Interviewer: This site on a PDZ domain-containing protein from Tenuibacillus multivorans mixes aromatic rings, charged side chains and exposed backbone. How does a nanobody satisfy all three?

The target sequence: MAFGTYQFMTNLKRVLEDGEDLRPTFWKSWLGFSHSSVRVEKGSKVRGIKEGTPAEKAGIDKGDVITGVNGKQVESFQDLERMITTSEVGEILTLTIDRNGTEGDVRCETVPYPVEYRKKVEW

The starting nanobody: QVQLQESGGGLVQAGGSLTLSCAVSGLIFIIDAVGWFRQAPGKEREFVAAIRLGSGSTYYTDSVKGRFTISRDNAKNTVFLQMNSLKPEDTAVYYCAARSPFFGDDVDEEEDYQYWGQGTQVTVSS

Structure prediction before any mutation:
């Protein structure tokens, strides 16, 4: 946390001053779903899916629990978020999904992380 | 990645006022809302109020409307909960929480908040 937070704060300063896109630095990729590990023992539960995204096209559904990425176990929200956002844009990720007690794999191609969350913010 | 620290809790008489603060630090550009939740002894944690950081829109549970006001200070990355006309029923541990971007408008769903403070006790005596 501390080391990654320090590097992030340094890069944020450059983005706010220069208008640089952070995609090449930290936040490359996204699949189009939001997720949370609140009250989830292992994995991260899909809370929302944005229209027109790889997640929607792959049939990922609200309530799915993501338990793995490319065969690696997902323990929490932070784990899943890191695995997706640090992947290369256009990389195909294999997600292991638990849907109502039934486990299966879904393949999704990543897209760029949305610009609005990487640019200068009012905060 | 995002840290939240509540302050401003304490003991106050019924009818009194109290201001809670939630200092937000870390990767603050990855959140889209800050909310306040509370948990009374022996009860489930419940939604109190939230503010969306982009639009500034505010949301309140019915039992606090007209008495509580959520606001923010952009210069200090701080969200406030002004609590007026306090009642003994408002006694609880109050938590601030932050949510990553979601595709719905339902800011009152606790399960959508990934980052939580440690809580601050508010006690309203009769």
């Amino acid at each position: 946390m501390a080391f990654g937070t320090y590097q992030f704060m340094t890069n944020l300063k450059r983005v706010l001053e220069d208008g640089e896109d952070l995609r090449p630095t930290f936040w490359k990729s996204w699949l189009g779903f939001s997720h949370s590990s609140v009250r989830v023992e292992k994995g991260s539960k899909v809370r929302g899916i944005k229209e027109g995204t790889p997640a929607e096209k792959a049939g990922i559904d609200k309530g799915d629990v993501i338990t793995g990425v490319n065969g690696k176990q997902v323990e929490s929200f932070q784990d899943l978020e890191r695995m997706i956002t640090t992947s290369e844009v256009g990389e195909i990720l294999t997600l292991t999904i638990d849907r109502n007690g039934t486990e299966g794999d879904v393949r999704c191609e990543t897209v760029p992380y949305p610009v609005e969350y990487r640019k200068k913010v009012e905060w | 990645q995002v840290q939240l620290q509540e302050s401003g809790g304490g003991l106050v008489q019924a009818g009194g006022s109290l201001t809670l603060s939630c200092a937000v630090s870390g990767l603050i550009f990855i959140i889209d809302a800050v909310g306040w939740f509370r948990q009374a002894p022996g009860k489930e944690r419940e939604f109190v109020a939230a503010i969306r950081l982009g639009s500034g829109s505010t949301y309140y549970t019915d039992s606090v409307k007209g008495r509580f006001t959520i606001s923010r200070d952009n210069a200090k990355n701080t969200v406030f909960l002004q609590m007026n006309s306090l009642k003994p029923e408002d006694t609880a541990v109050y938590y601030c929480a932050a949510r990553s971007p979601f595709f719905g408008d339902d800011v009152d769903e606790e399960e959508d908040y990934q980052y939580w403070g440690q809580g601050t006790q508010v006690t309203v005596s009769s």

Designer: It begins with CDR3 along the target's strands and CDR1 near the target's W27 and W123. Numbering is sequential along each chain, with no antibody scheme. Every structure and effect here is computed by comparing predicted interfaces, and none is measured.

Interviewer: The first round is P101→K/F102→W in CDR3. What do the old residues touch?

Designer: P101 rests on the target's Y117, and F102 on its S34 and R47. Expected binding is about unchanged, so the starting design remains the parent. K101 only grazes S34 and Y117, while W102 keeps S34 without R47.

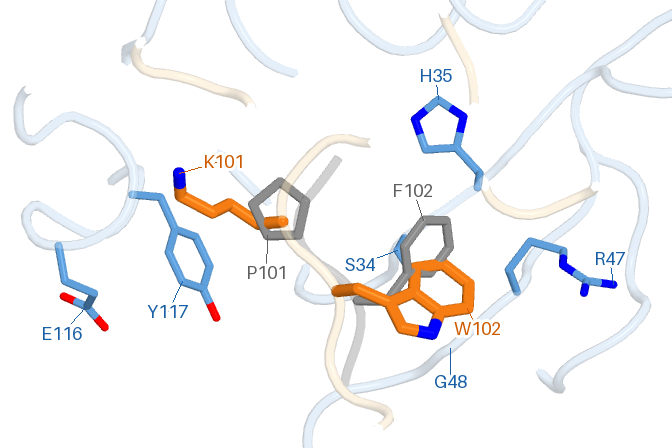
P101→K/F102→W near the target's S34, R47 and Y117, with old side chains gray, new ones orange and target residues blue. Each close-up shows one of several predicted models, with close polar atoms joined by dashes; the description keeps to bonds found in a majority of the models.

Interviewer: What about L53→I/F102→N?

Designer: L53, in CDR2, lies against the target's W123, and F102 against S34 and R47. This pair is expected to give a stronger binder and becomes the parent. I53 stays on W123, joined by the nanobody's V34 and R72, and N102 hydrogen-bonds to S34. A small amide plausibly suits that serine, though either mutation could be responsible.

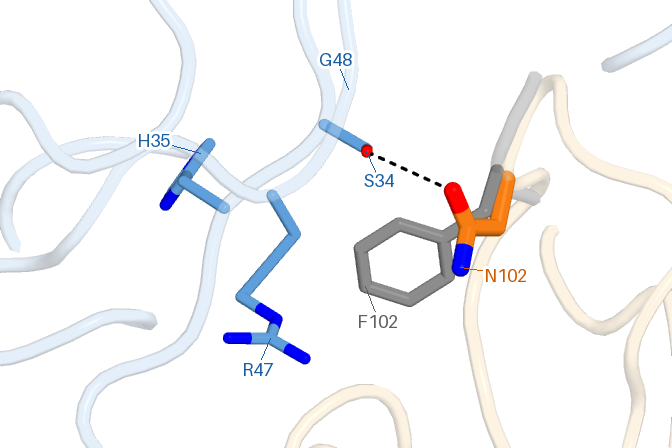
F102→N beside the target's S34, H35 and R47.

Interviewer: And P101→A, replacing the proline on the target's Y117?

Designer: The prediction is a weaker binder. A101 merely brushes S34, and the nanobody's R72 leaves W123. Proline probably offers both a surface for the tyrosine ring and a stiffer loop.

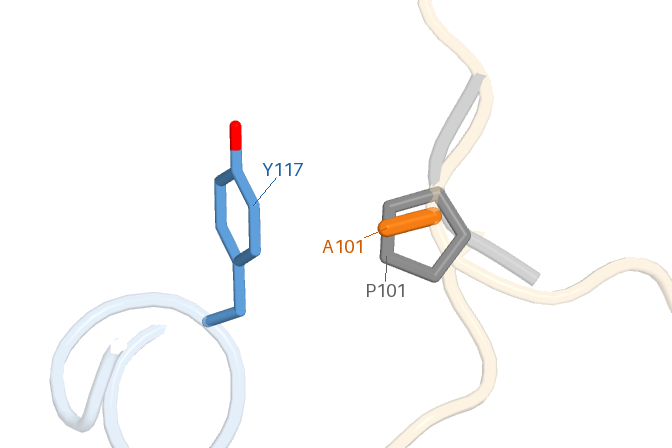
P101→A next to the target's Y117.

Interviewer: How does F29→Y/D32→N in CDR1 fare?

Designer: In this parent F29 touches the target's R23 and R118, and D32 has no steady partner. A weaker binder is expected. The complex cannot be placed with confidence, so contacts offer no explanation.

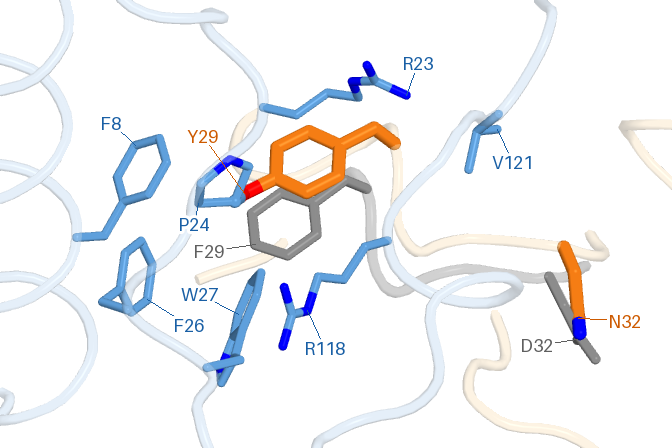
F29→Y/D32→N near the target's R23, W27 and R118.

Interviewer: What happens with P101→K/N102→Q?

Designer: Those residues provide the Y117 contact and the hydrogen bond to S34. The variant is expected to be a far weaker binder, with no reliable binding geometry. Glutamine may be too long for that bond, but the proline is lost as well.

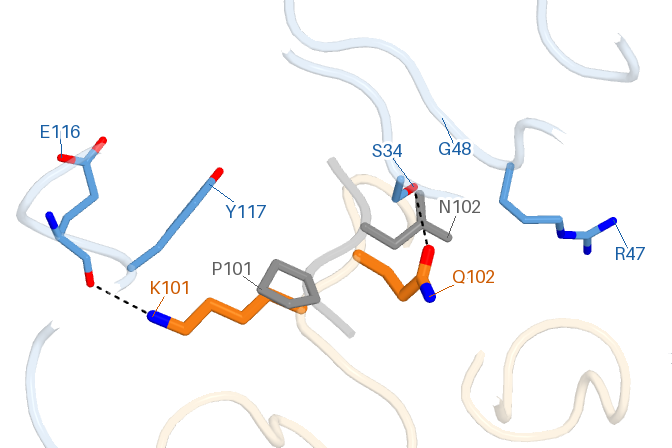
P101→K/N102→Q with the target's S34, R47 and Y117.

Interviewer: Next comes S100→H/E110→L, also in CDR3.

Designer: S100 hardly reaches the target's F77, and E110 forms a salt bridge with its R39. We expect a stronger binder, and both mutations carry forward. H100 packs against F77 and E81, and L110 lies along R39, although the nanobody's R72 loses W123. Histidine may fill spare room, and leucine can use arginine's hydrocarbon stem, but their contributions are not separated.

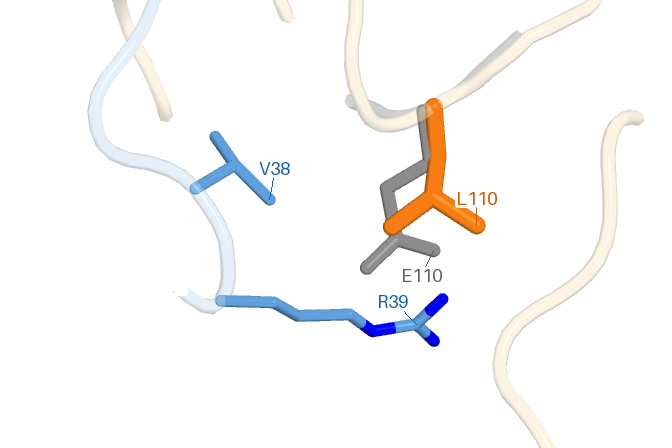
E110→L beside the target's V38 and R39.

Interviewer: What of the nanobody's V34→I/Y113→V?

Designer: V34, in CDR1, contacts the target's W123, and Y113, in CDR3, skims its V38. This is predicted to be a weaker binder. I34 keeps W123 and V113 makes only glancing contacts, but the nanobody shifts. Its L27 gains the target's W27, while E111 leaves R39, Q114 leaves S36 and D112 loses its salt bridge to R47. Those CDR3 losses likely outweigh the gain.

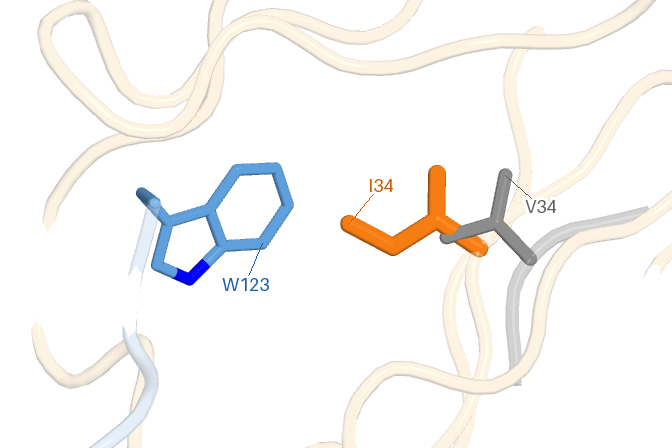
V34→I against the target's W123.

Interviewer: And F29→W/E111→Y?

Designer: F29 now just grazes the target's Y117. E111 hydrogen-bonds through its backbone to S36, packs against R39 and pairs with R47. A far weaker binder is expected, and no trustworthy arrangement emerges. Removing the charge facing R47 is a plausible cause, though the bulky tryptophan could also matter.

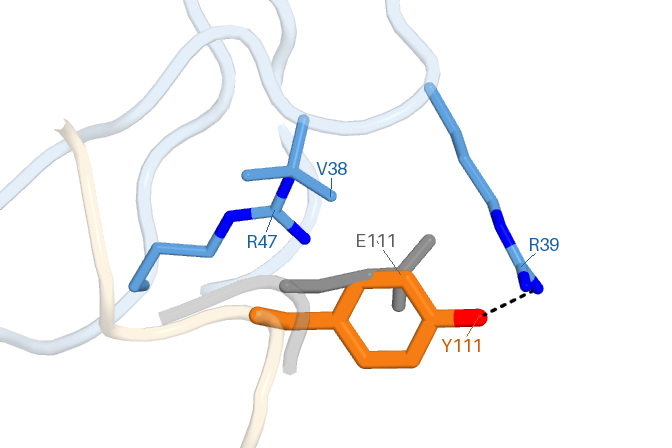
E111→Y near the target's V38, R39 and R47.

Interviewer: Where does H100→F/F103→D lead?

Designer: H100 sits on the target's F77 and E81, while F103 nestles among W30, F33, G48, I49, K50 and Y117. The pair is expected to make a far weaker binder, with its placement uncertain. Burying a carboxylate in that largely nonpolar pocket is probably costly, but this round cannot isolate it.

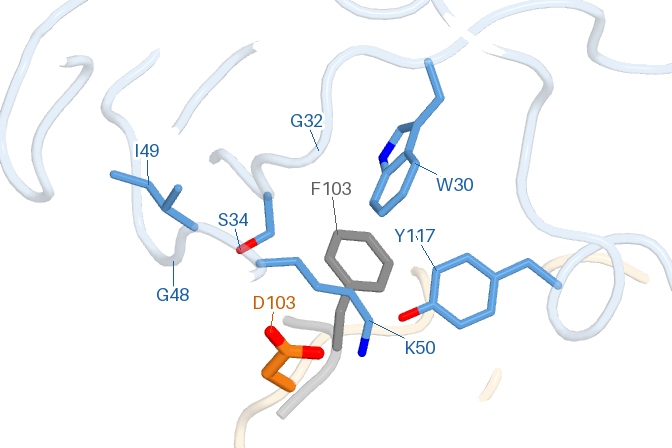
F103→D among the target's W30, I49, K50 and Y117.

Interviewer: Suppose the histidine on F77 and E81 changes alone, as H100→K?

Designer: That is expected to be a weaker binder. K100 keeps F77 and forms a salt bridge with E81, the nanobody moves, and its framework V79 meets W123. An exposed salt bridge may not repay the loss of a compact ring.

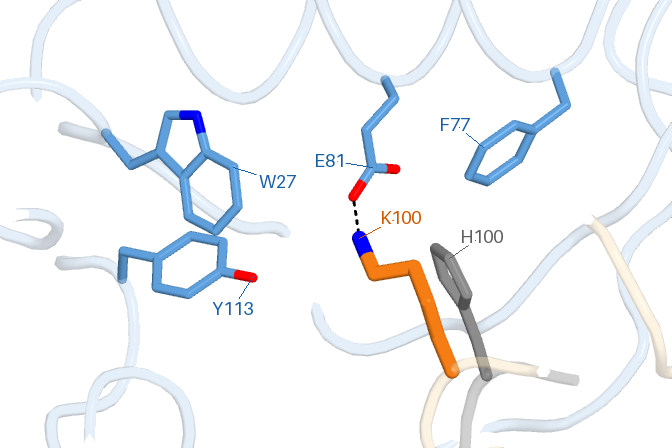
H100→K with the target's W27, F77 and E81.

Interviewer: What does F103→L do in the pocket running from the target's W30 to Y117?

Designer: It yields what is predicted to be a far weaker binder. Leucine retains F33, G48, I49 and K50 but misses W30 and Y117, and a new contact from the nanobody's V79 to W123 does not compensate. Hydrophobicity alone seems insufficient without the ring's reach.

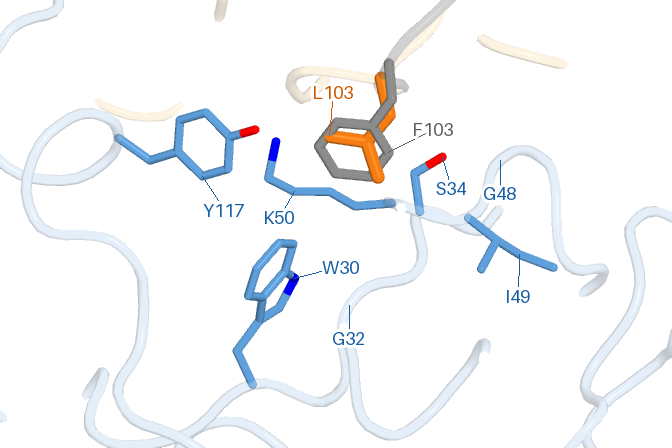
F103→L amid the target's W30, I49, K50 and Y117.

Interviewer: Then I31→P, in CDR1?

Designer: I31 has no steady contact with the target. The expectation is a stronger binder, and it becomes the parent. P31 has no steady contact either, but the binding geometry shifts. The nanobody's I28 and I30 give up W123 and W27, respectively, and form backbone-to-backbone hydrogen bonds with the target's K119 and Y117. I30 also packs against R118. Proline probably shapes the loop for that pairing.

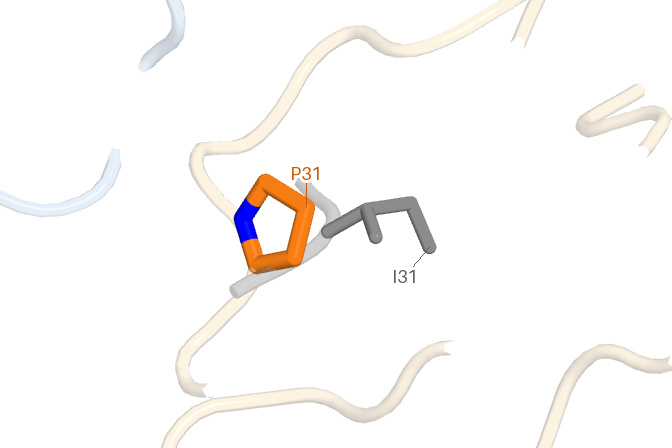
I31→P, with no target residue close enough to be drawn.

Interviewer: How about F103→Q, where the ring still spans W30 to Y117?

Designer: Expect a far weaker binder. Q103 hydrogen-bonds to the backbone of I49 and touches I49 and K50, but misses the aromatic residues. I30 also loses R118, H100 loses W27 and N102 its bond to S34. The ring apparently steadies contacts beyond its own.

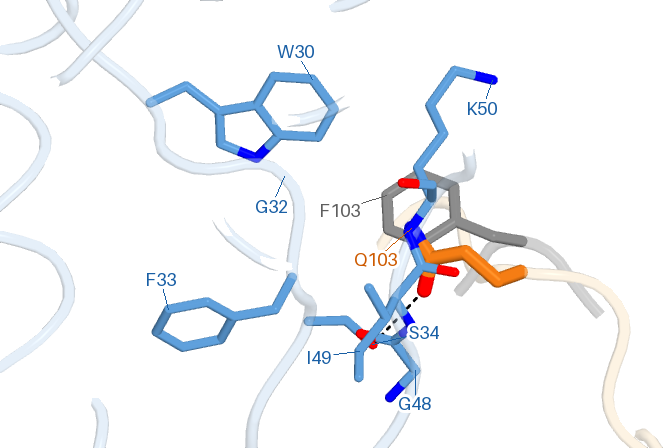
F103→Q near the target's W30, F33, I49 and K50.

Interviewer: And F29→D?

Designer: F29 rests on the target's W27 in this parent. Aspartate there is expected to make a weaker binder. It touches W27 and Y117 and hydrogen-bonds to the target's Y113, and the nanobody's V79 gains W123. However, N102 loses its S34 bond and F103 loses Y117, so the cost may lie in disturbing CDR3.

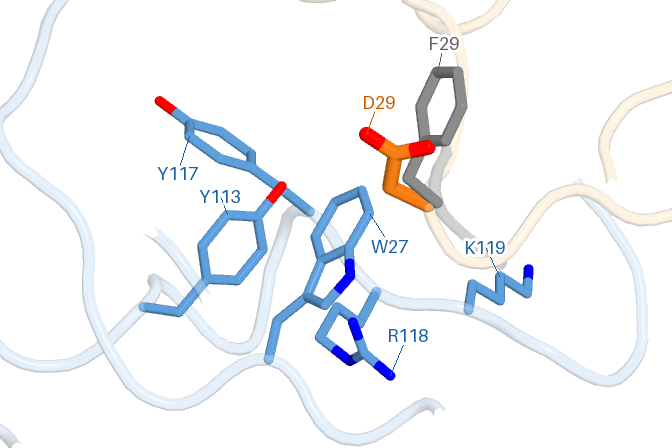
F29→D beside the target's W27, Y113 and Y117.

Interviewer: What follows from E109→R/D112→Q in CDR3?

Designer: E109 is only just in reach of the target's R47, whereas D112 packs against it and forms a salt bridge. The predicted result is a weaker binder. R109 finds no steady partner, and Q112 only brushes S34 and R47. H100 trades W27 and F77 for the target's Y113 and Y117, P101 gains S34, and I30 loses R118. Removing negative charge near an arginine is the likely problem.

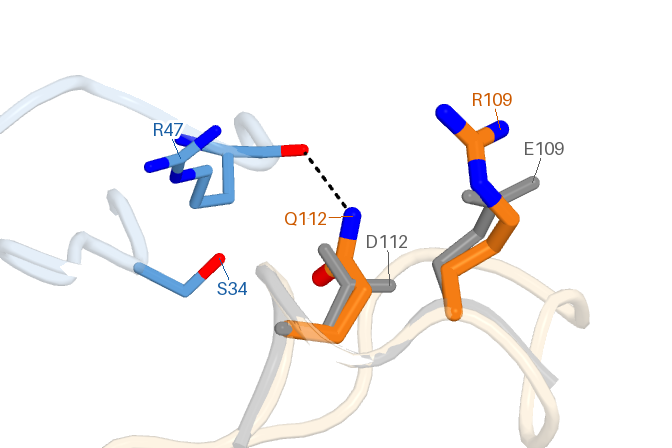
E109→R/D112→Q near the target's S34 and R47.

Interviewer: What about I30→V/N102→H?

Designer: I30 pairs with the backbone of Y117 and packs against Y117 and R118, while N102 bonds to S34. This variant is expected to be a weaker binder. Both hydrogen bonds survive, H102 adds R47 and F103 adds S34, but V30 loses the packing. The shorter side chain may be responsible, though the histidine is not ruled out.

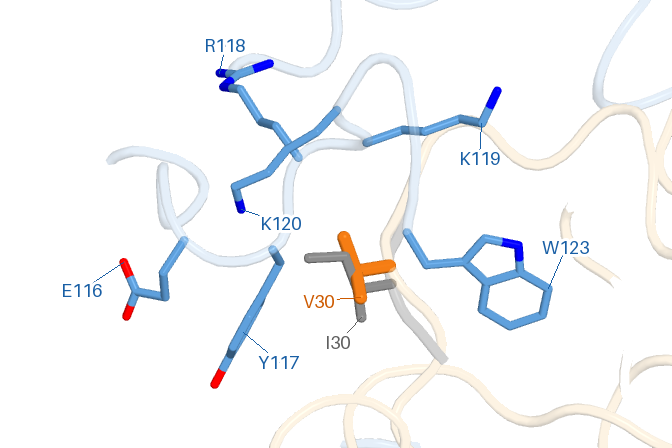
I30→V alongside the target's Y117, R118 and K119.

Interviewer: Which design comes out best overall?

Designer: The one carrying I31→P/L53→I/S100→H/F102→N/E110→L. Its modelled interface is confident, and it is expected to be a far stronger binder than the start.

Its sequence: QVQLQESGGGLVQAGGSLTLSCAVSGLIFIPDAVGWFRQAPGKEREFVAAIRIGSGSTYYTDSVKGRFTISRDNAKNTVFLQMNSLKPEDTAVYYCAARHPNFGDDVDELEDYQYWGQGTQVTVSS

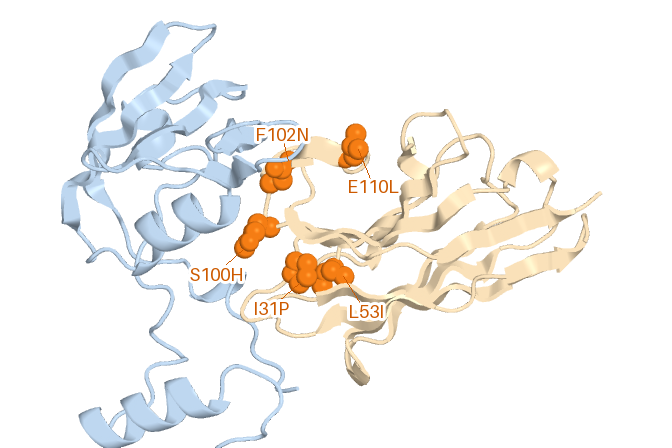
The final complex, with the target pale blue, the nanobody pale orange and side chains that differ from the start as orange spheres.

Interviewer: So what does this target want from a binder?

Designer: The predictions favor phenylalanine at nanobody position 103, reaching the target's W30 and Y117, and proline at 101. In CDR1 they favor proline at 31, with I28 and I30 pairing backbone with the target's K119 and Y117, and phenylalanine at 29. Histidine at 100 suits W27 and F77 better than lysine does.

Paired changes support, less directly, asparagine at 102 for S34, leucine at 110 along R39, and acids at 111 and 112 facing R47. Q114 and Y115, never varied, cover F77. The predictions argue against shrinking 103 or making it polar, stripping the acids near R47, and adding a salt bridge or hydrogen bond at the expense of ring packing.